The target is a bacterial transcriptional activator domain-containing protein from an unclassified Limnohabitans, possibly a single domain of it: MTSLYQAMLSQAVSGQMLSMRDVSQFSAGEIRQTLADLVAANRIDLANALAAAGQSLYPESEDILAISALLAEIQQDWTTAEDMLRKLVETQGDAATPFTWRHLIRVLRCQCEPGKAMLAAQQALTQHPQDDLLREELLSLQDLVSDQLPVEASRQMH

The starting binder is a nanobody: EVQLVESGGGVVQPGGSLRLSCAASGSISNINLMAWYRQAPGKQRELVALITNKDFTFSADSVKGRFTISRVNAKDTVYLQMNSLRPEDTALYYCYMLRPPGSSSAQYWGQGTLVTVSS

Here is the predicted structure of the unmutated complex.
Amino acid sequence: MTSLYQAMLSQAVSGQMLSMRDVSQFSAGEIRQTLADLVAANRIDLANALAAAGQSLYPESEDILAISALLAEIQQDWTTAEDMLRKLVETQGDAATPFTWRHLIRVLRCQCEPGKAMLAAQQALTQHPQDDLLREELLSLQDLVSDQLPVEASRQMH
Amino acid sequence: EVQLVESGGGVVQPGGSLRLSCAASGSISNINLMAWYRQAPGKQRELVALITNKDFTFSADSVKGRFTISRVNAKDTVYLQMNSLRPEDTALYYCYMLRPPGSSSAQYWGQGTLVTVSS
Repeated sequence: MTSLYQAMLSQAVSGQMLSMRDVSQFSAGEIRQTLADLVAANRIDLANALAAAGQSLYPESEDILAISALLAEIQQDWTTAEDMLRKLVETQGDAATPFTWRHLIRVLRCQCEPGKAMLAAQQALTQHPQDDLLREELLSLQDLVSDQLPVEASRQMH
Repeated sequence: EVQLVESGGGVVQPGGSLRLSCAASGSISNINLMAWYRQAPGKQRELVALITNKDFTFSADSVKGRFTISRVNAKDTVYLQMNSLRPEDTALYYCYMLRPPGSSSAQYWGQGTLVTVSS
């Protein structure tokens, strides 16, 4: 067996489970690429199994965190996607890109958490003060919050 | 150009309370939002709470239920009421203002006020 992808497909046919030791022979980058390939082949069942192994083996890998967030997002598991993306932002630190931040914001919007999305957008804007897309995202979220609160309680809270 | 000046920081025991104030040199009635940030030694600056131009407020999960942001437009001042303080709340607290687009500078920062929570 020369690739992790072929090993995963063989597992599906034979019913023979790959062990954590077998998976540990592959780098985080190889696991990420295999996950991408499994998702493209619509083998989400195999992708979930491999992602769990990858997260266990490489819990702080940016590659694993990013692909795991996408896999969770595809399955509409927004909570898992958020957790992975928050870990990714923490791992990237000052190097967290506007792309990573916009991904987190999107996942938070999909959870109907515009307040959390606004907090994330504002945090992102402080790291990327010249990013027009993040600014527009923040403005859009402020409008969304104003439209979604049917009680004018925020004005009355003060 | 707007200046933001924080005050109200100090030393307090765990479980104590403090109220931070941020006075703006201009009107805060026409803002996009105002916020409080904090930075602990060796850590990244983190958003603590924000208040929108329509007075919706949001707080980070780490302080939710304990910290409350508010503003008084007549005084051009935003506040952070901090209750049930913990040692991990020890940080330099910064006031922040985001003004609507169309000005030469949209973002303004204060110089910070220090909060120390220790026994």

The site lies mainly on two helical stretches of the target, Gly115 to Thr126 and Arg135 to Ser146. There, Met118, Leu119 and Val145 offer nonpolar surface, while Gln122, Arg135 and Gln142 offer hydrogen bonds. Residues are numbered sequentially along each chain, without an antibody scheme. All structures here are computed, and every verdict on binding comes from a prediction rather than a measurement. Each round alters the baseline, meaning the best binder so far.

Q: What does valine in place of Phe56 do in CDR2?

A: It is computed to be strongly unfavorable. The phenylalanine rests against target Val145, Ser146, Leu149 and Ser154, whereas the variant cannot be placed reliably. A short, branched side chain may fit this arrangement poorly.

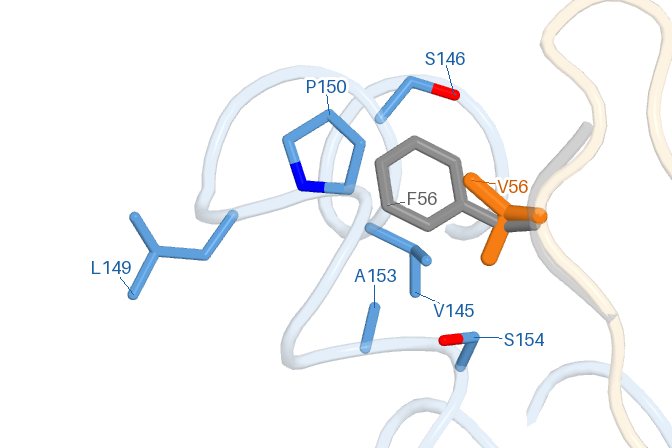
Valine (orange) in place of Phe56 (gray), with target residues including Val145, Ser146, Leu149 and Ser154 in blue. Dashes in these pictures mark polar contacts in a single prediction; the discussion ignores those that don't recur across predictions.

Q: How about glutamine in place of Leu50 in CDR2, with glutamate in place of Pro100 in CDR3?

A: The pair underperforms badly in silico. Leu50 nestles against target Met118, Leu119 and Gln122, while Pro100 only grazes target Arg135. No dependable pose emerges. An amide may suit the nonpolar patch poorly, but either substitution could be responsible.

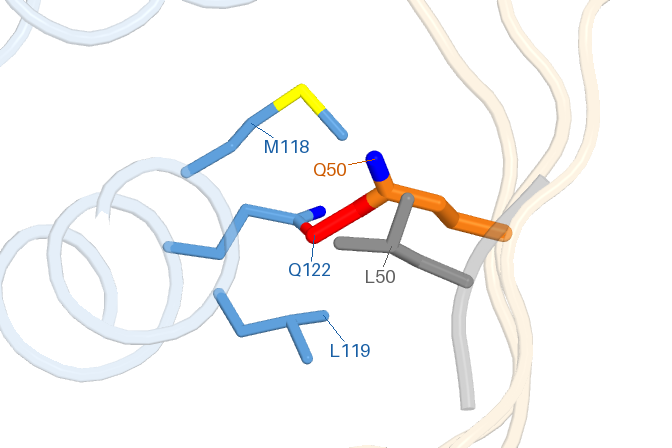
Glutamine in place of Leu50, beside target Met118, Leu119 and Gln122.

Q: What follows from tryptophan in place of Leu33 in CDR1 and serine in place of Pro101 in CDR3?

A: This round is predicted to be highly deleterious. Leu33 meets target Gln122 and Leu138, and Pro101 leans on target Arg135. The variant's position is uncertain, perhaps because tryptophan crowds the helices or serine loosens the loop.

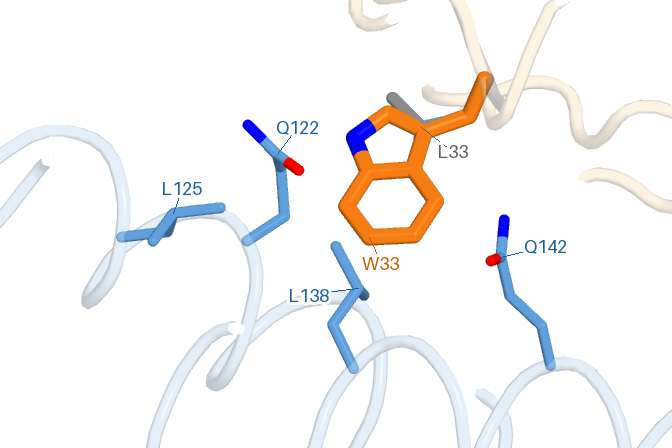
Tryptophan in place of Leu33, overlaid on the baseline pose near target Gln122, Leu125, Leu138 and Gln142.

Q: And methionine in place of Leu50, with histidine in place of Pro100?

A: Together they are computed to be very unfavorable, and no clear binding mode appears. Methionine keeps a nonpolar side chain for target Met118 and Leu119, so leucine's shape may matter, or the cost may lie in losing proline's rigidity.

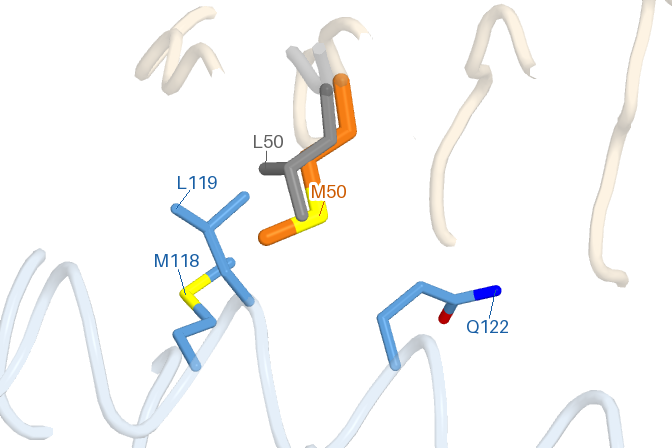
Methionine in place of Leu50, with target Met118, Leu119 and Gln122.

Q: What happens with glutamine in place of Asp55 in CDR2 and leucine in place of Tyr96 in CDR3?

A: The design underperforms in silico by a wide margin. Asp55 merely brushes target Ser154 and Arg155, but Tyr96 hydrogen-bonds to target Gln122 and lies against Thr126. Leucine cannot make that bond, though with two changes and no trustworthy pose, the cause stays open.

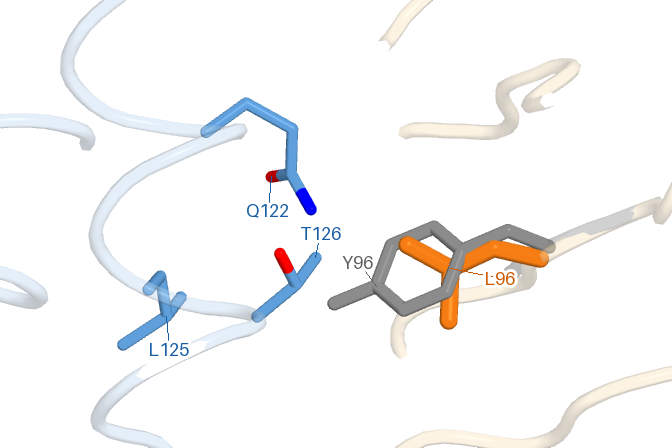
Leucine in place of Tyr96, overlaid on the baseline pose near target Gln122, Leu125 and Thr126.

Q: How does CDR2 take leucine in place of Ile51 and histidine in place of Phe58?

A: The combination is predicted to be severely deleterious. Ile51 has no lasting contact with the target, while Phe58 covers target Gly115, Met118, Leu119 and Val145. The variant lacks a reliable placement. Histidine may be too polar for this patch, although its effect is not isolated.

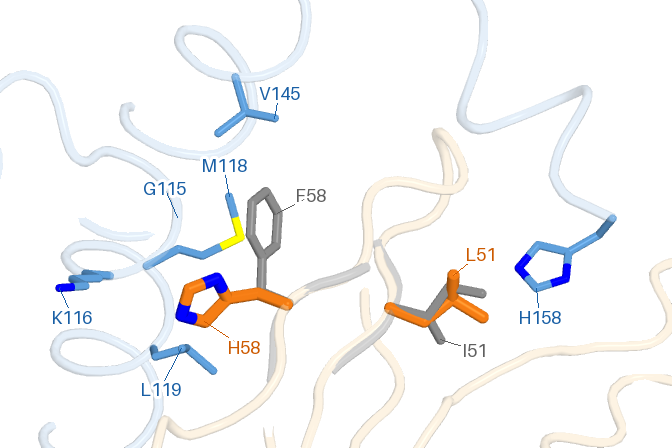
Histidine in place of Phe58 and leucine in place of Ile51, overlaid on the baseline pose with target Gly115, Met118, Leu119 and Val145.

Q: What about lysine in place of Phe58, alone?

A: It is computed to be strongly unfavorable, leaving the pose unresolved. A plausible reason is that lysine brings a positive charge onto nonpolar surface, close to the target's own Lys116.

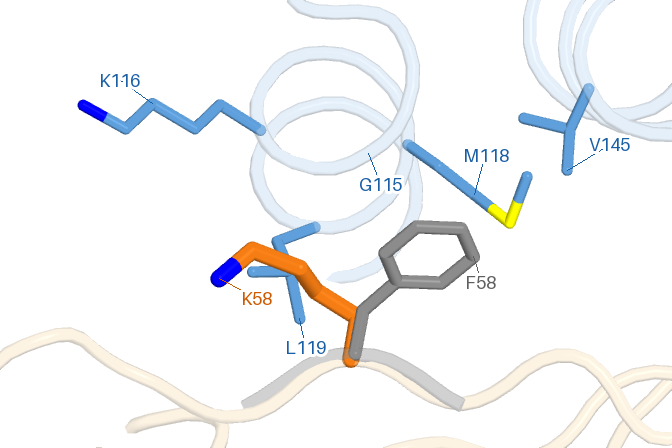
Lysine in place of Phe58, overlaid on the baseline pose near target Gly115, Lys116, Met118 and Leu119.

Q: How does lysine in place of Pro101 fare?

A: It underperforms in silico, though less drastically than the earlier variants. The proline ring lies against target Arg135, and the lysine variant has no convincing pose. Like charges may repel, and the loop may lose useful stiffness.

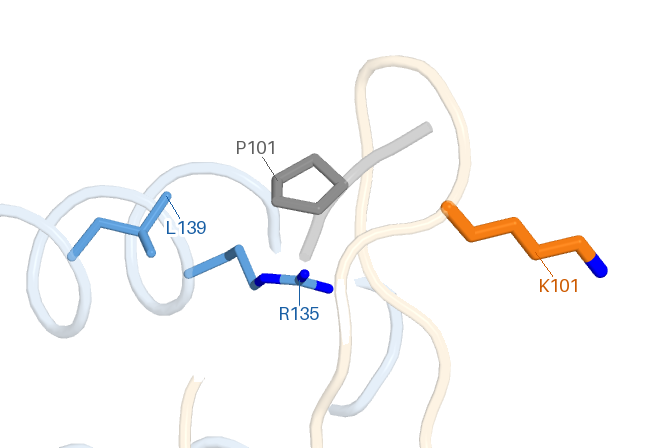
Lysine in place of Pro101, overlaid on the baseline pose near target Arg135 and Leu139.

Q: What comes of threonine in place of Asp55?

A: The substitution is predicted to be highly deleterious, and the complex cannot be modelled with confidence. The aspartate's faint contacts with target Ser154 and Arg155 do not explain so large an effect.

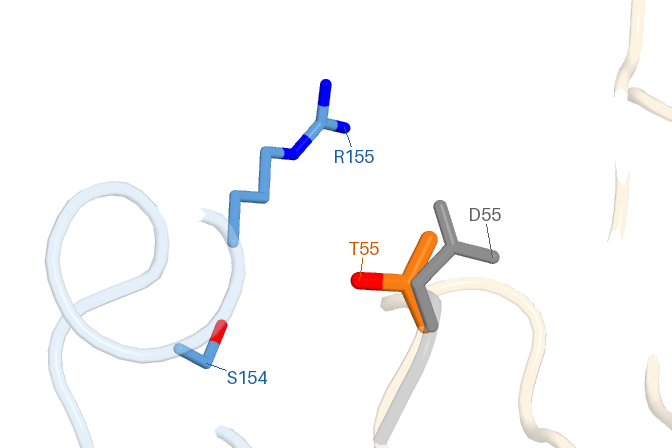
Threonine in place of Asp55, beside target Ser154 and Arg155.

Q: And tyrosine in place of Leu33?

A: This underperforms sharply in silico. Leucine's fit against target Gln122 and Leu138 gives way to an uncertain pose. Taken with the tryptophan round, this suggests little room for an aromatic ring.

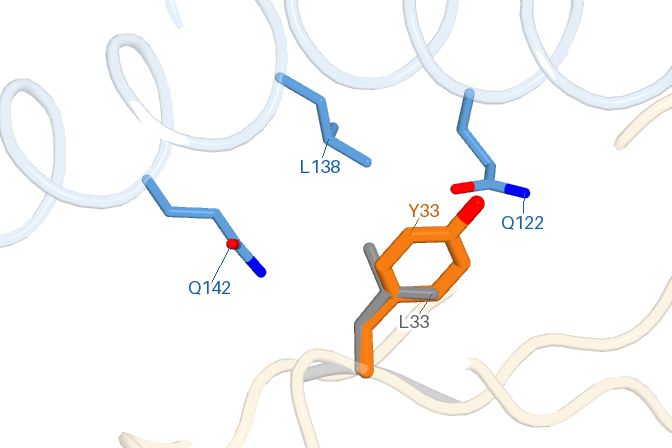
Tyrosine in place of Leu33, overlaid on the baseline pose near target Gln122, Leu138 and Gln142.

Q: What about threonine in place of Leu33, with tyrosine in place of Phe56?

A: The pair is computed to be very unfavorable and yields no dependable pose. Threonine offers less nonpolar surface to target Leu138, and tyrosine adds a hydroxyl near target Val145 and Leu149. Either could contribute.

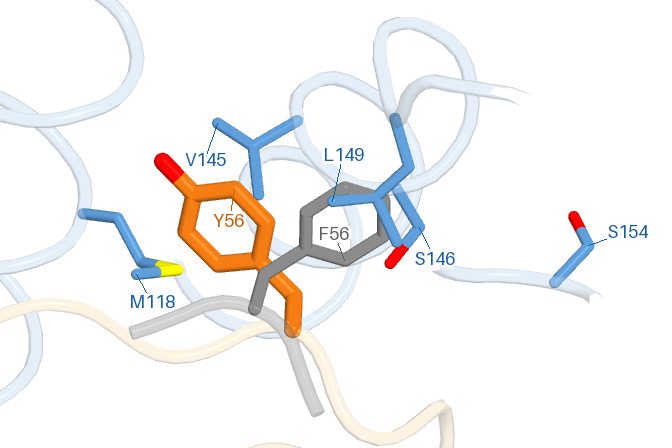
Tyrosine in place of Phe56, with target Met118, Val145, Ser146, Leu149 and Ser154.

Q: What happens with glycine in place of Asp55 and alanine in place of Phe58?

A: The design outperforms the baseline in silico, and both substitutions carry forward. Gly55 makes no persistent contact. Ala58 still touches target Gly115 and Leu119 but no longer reaches Met118 or Val145. The binder's Phe56 picks up target Gly115 and Met118 while leaving Ser146 and Ser154. Binder Tyr37 gains a hydrogen bond to target Thr126, and binder Leu50 loses touch with target Gln122.

Unlike histidine or lysine, alanine keeps position 58 nonpolar, and it may free space for Phe56 while glycine lets the loop adjust. Neither substitution can be credited alone.

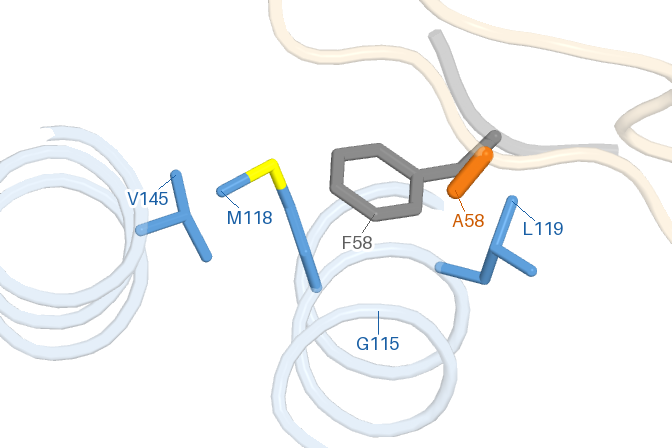
Alanine in place of Phe58, with target Gly115, Met118, Leu119 and Val145.

Q: On this baseline, what does alanine in place of Phe56 do?

A: It is predicted to be beneficial and joins the baseline. Where the ring covered target Gly115, Met118 and Val145, alanine meets Gln142 and Val145. New hydrogen bonds link binder Thr52 to target Gln142 and binder Asn32 to target Arg135, and binder Leu50 regains target Gln122. In exchange, framework Gln44 loses its hydrogen bond to target Asp94, and framework Arg45 and Leu47 lose their backbone bonds to target Gln123.

The small methyl group may let CDR2 settle closer to the helix. Valine is bulkier and was tried with Asp55 and Phe58 still present, so shape or context could explain the contrast.

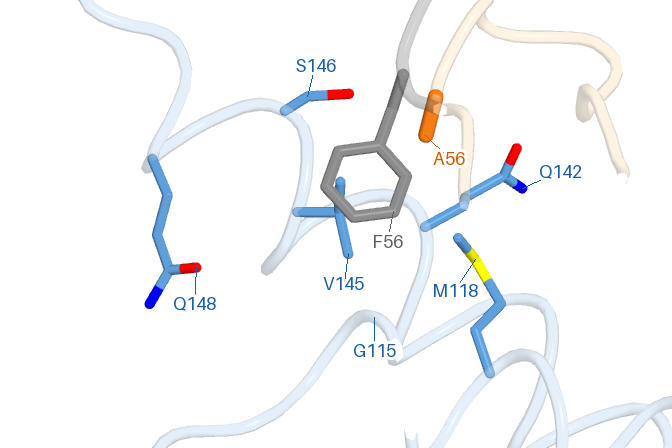
Alanine in place of Phe56, with target Gly115, Met118, Gln142 and Val145.

Q: How does methionine in place of Tyr96 fare?

A: It is computed to be strongly unfavorable. Tyrosine both presses against target Gln122 and hydrogen-bonds to it, whereas methionine hardly reaches it, and the binder shifts. Binder Asn32 switches its bond from target Arg135 to Gln142, binder Leu33 leaves target Leu138, and binder Thr52 loses its bond to target Gln142. Framework Tyr37 gains packing with target Thr126, and framework Gln44 bonds again to target Asp94. Tyrosine's ring and hydroxyl appear to anchor the pose, which also fits the earlier leucine round.

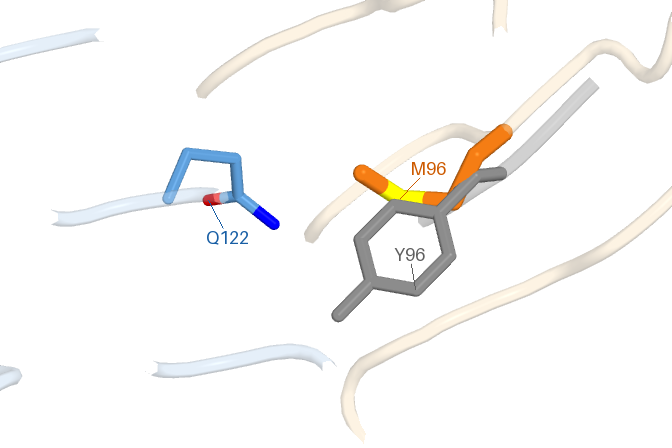
Methionine in place of Tyr96, beside target Gln122.

Q: What follows from phenylalanine in place of Leu50, with leucine in place of Ala106 in CDR3?

A: The variant underperforms heavily in silico. Leu50 fits against target Met118, Leu119 and Gln122, and Ala106 against target Pro129. Both replacements add bulk, so crowding at either spot might explain why no reliable pose is found.

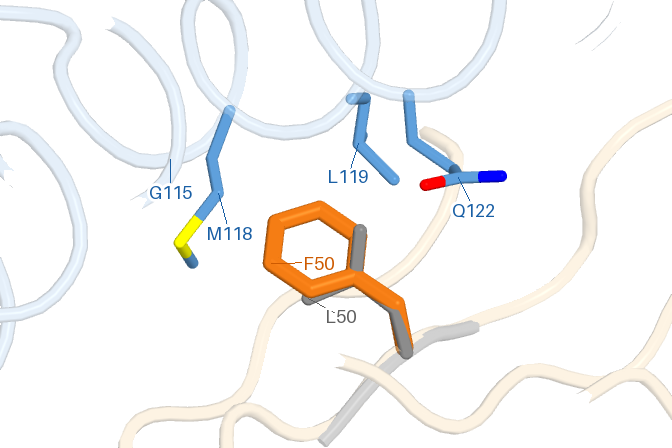
Phenylalanine in place of Leu50, overlaid on the baseline pose near target Gly115, Met118, Leu119 and Gln122.

Q: And phenylalanine in place of Leu50, with asparagine in place of Ala106?

A: This too is predicted to be highly deleterious, with the placement again uncertain. The shared phenylalanine is a natural suspect, but both rounds also enlarge the side chain facing target Pro129.

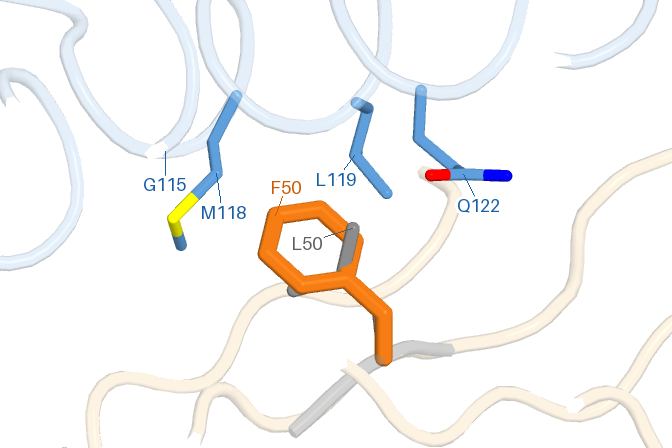
Phenylalanine in place of Leu50, superimposed on the baseline pose with target Gly115, Met118, Leu119 and Gln122.

The best design overall has glycine in place of Asp55 and alanine in place of both Phe56 and Phe58: EVQLVESGGGVVQPGGSLRLSCAASGSISNINLMAWYRQAPGKQRELVALITNKGATASADSVKGRFTISRVNAKDTVYLQMNSLRPEDTALYYCYMLRPPGSSSAQYWGQGTLVTVSS

It far outperforms the starting nanobody in silico, and its interface is predicted with moderate confidence.

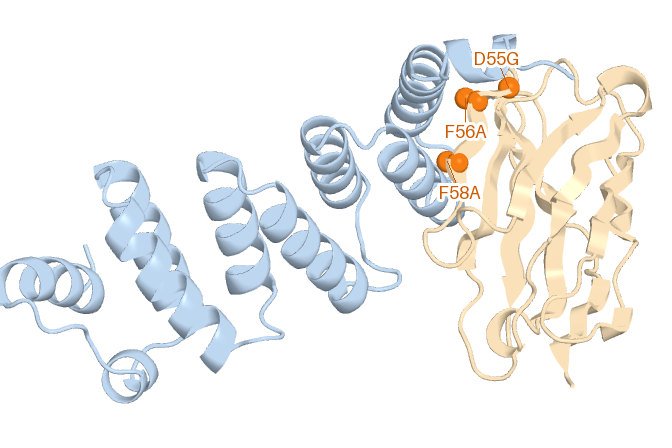
The whole final complex, with the target pale blue, the binder pale orange and the side chains that differ from the start as orange spheres.

Against this target, the predictions favor a compact CDR2, with Gly55 alongside small, nonpolar Ala56 and Ala58. In that setting, binder Thr52 and the Lys54 backbone hydrogen-bond to target Gln142, and salt bridges join binder Lys54 to target Asp143 and binder Asp61 to target Lys116.

They also favor keeping leucines at binder positions 33 and 50 against the helices, Tyr96 bonded to target Gln122, and Pro101 against target Arg135. Binder Asn32, Tyr37 and the Arg99 backbone supply further modelled hydrogen bonds, though no round tests them.

The changes to avoid, as computed, are aromatic bulk at binder position 33, lysine at 58 or 101, threonine at 55, valine at 56 in the starting loop, and loss of the tyrosine at 96. Leu50, Pro100 and Ala106 also seem best kept, although that evidence comes only from paired substitutions.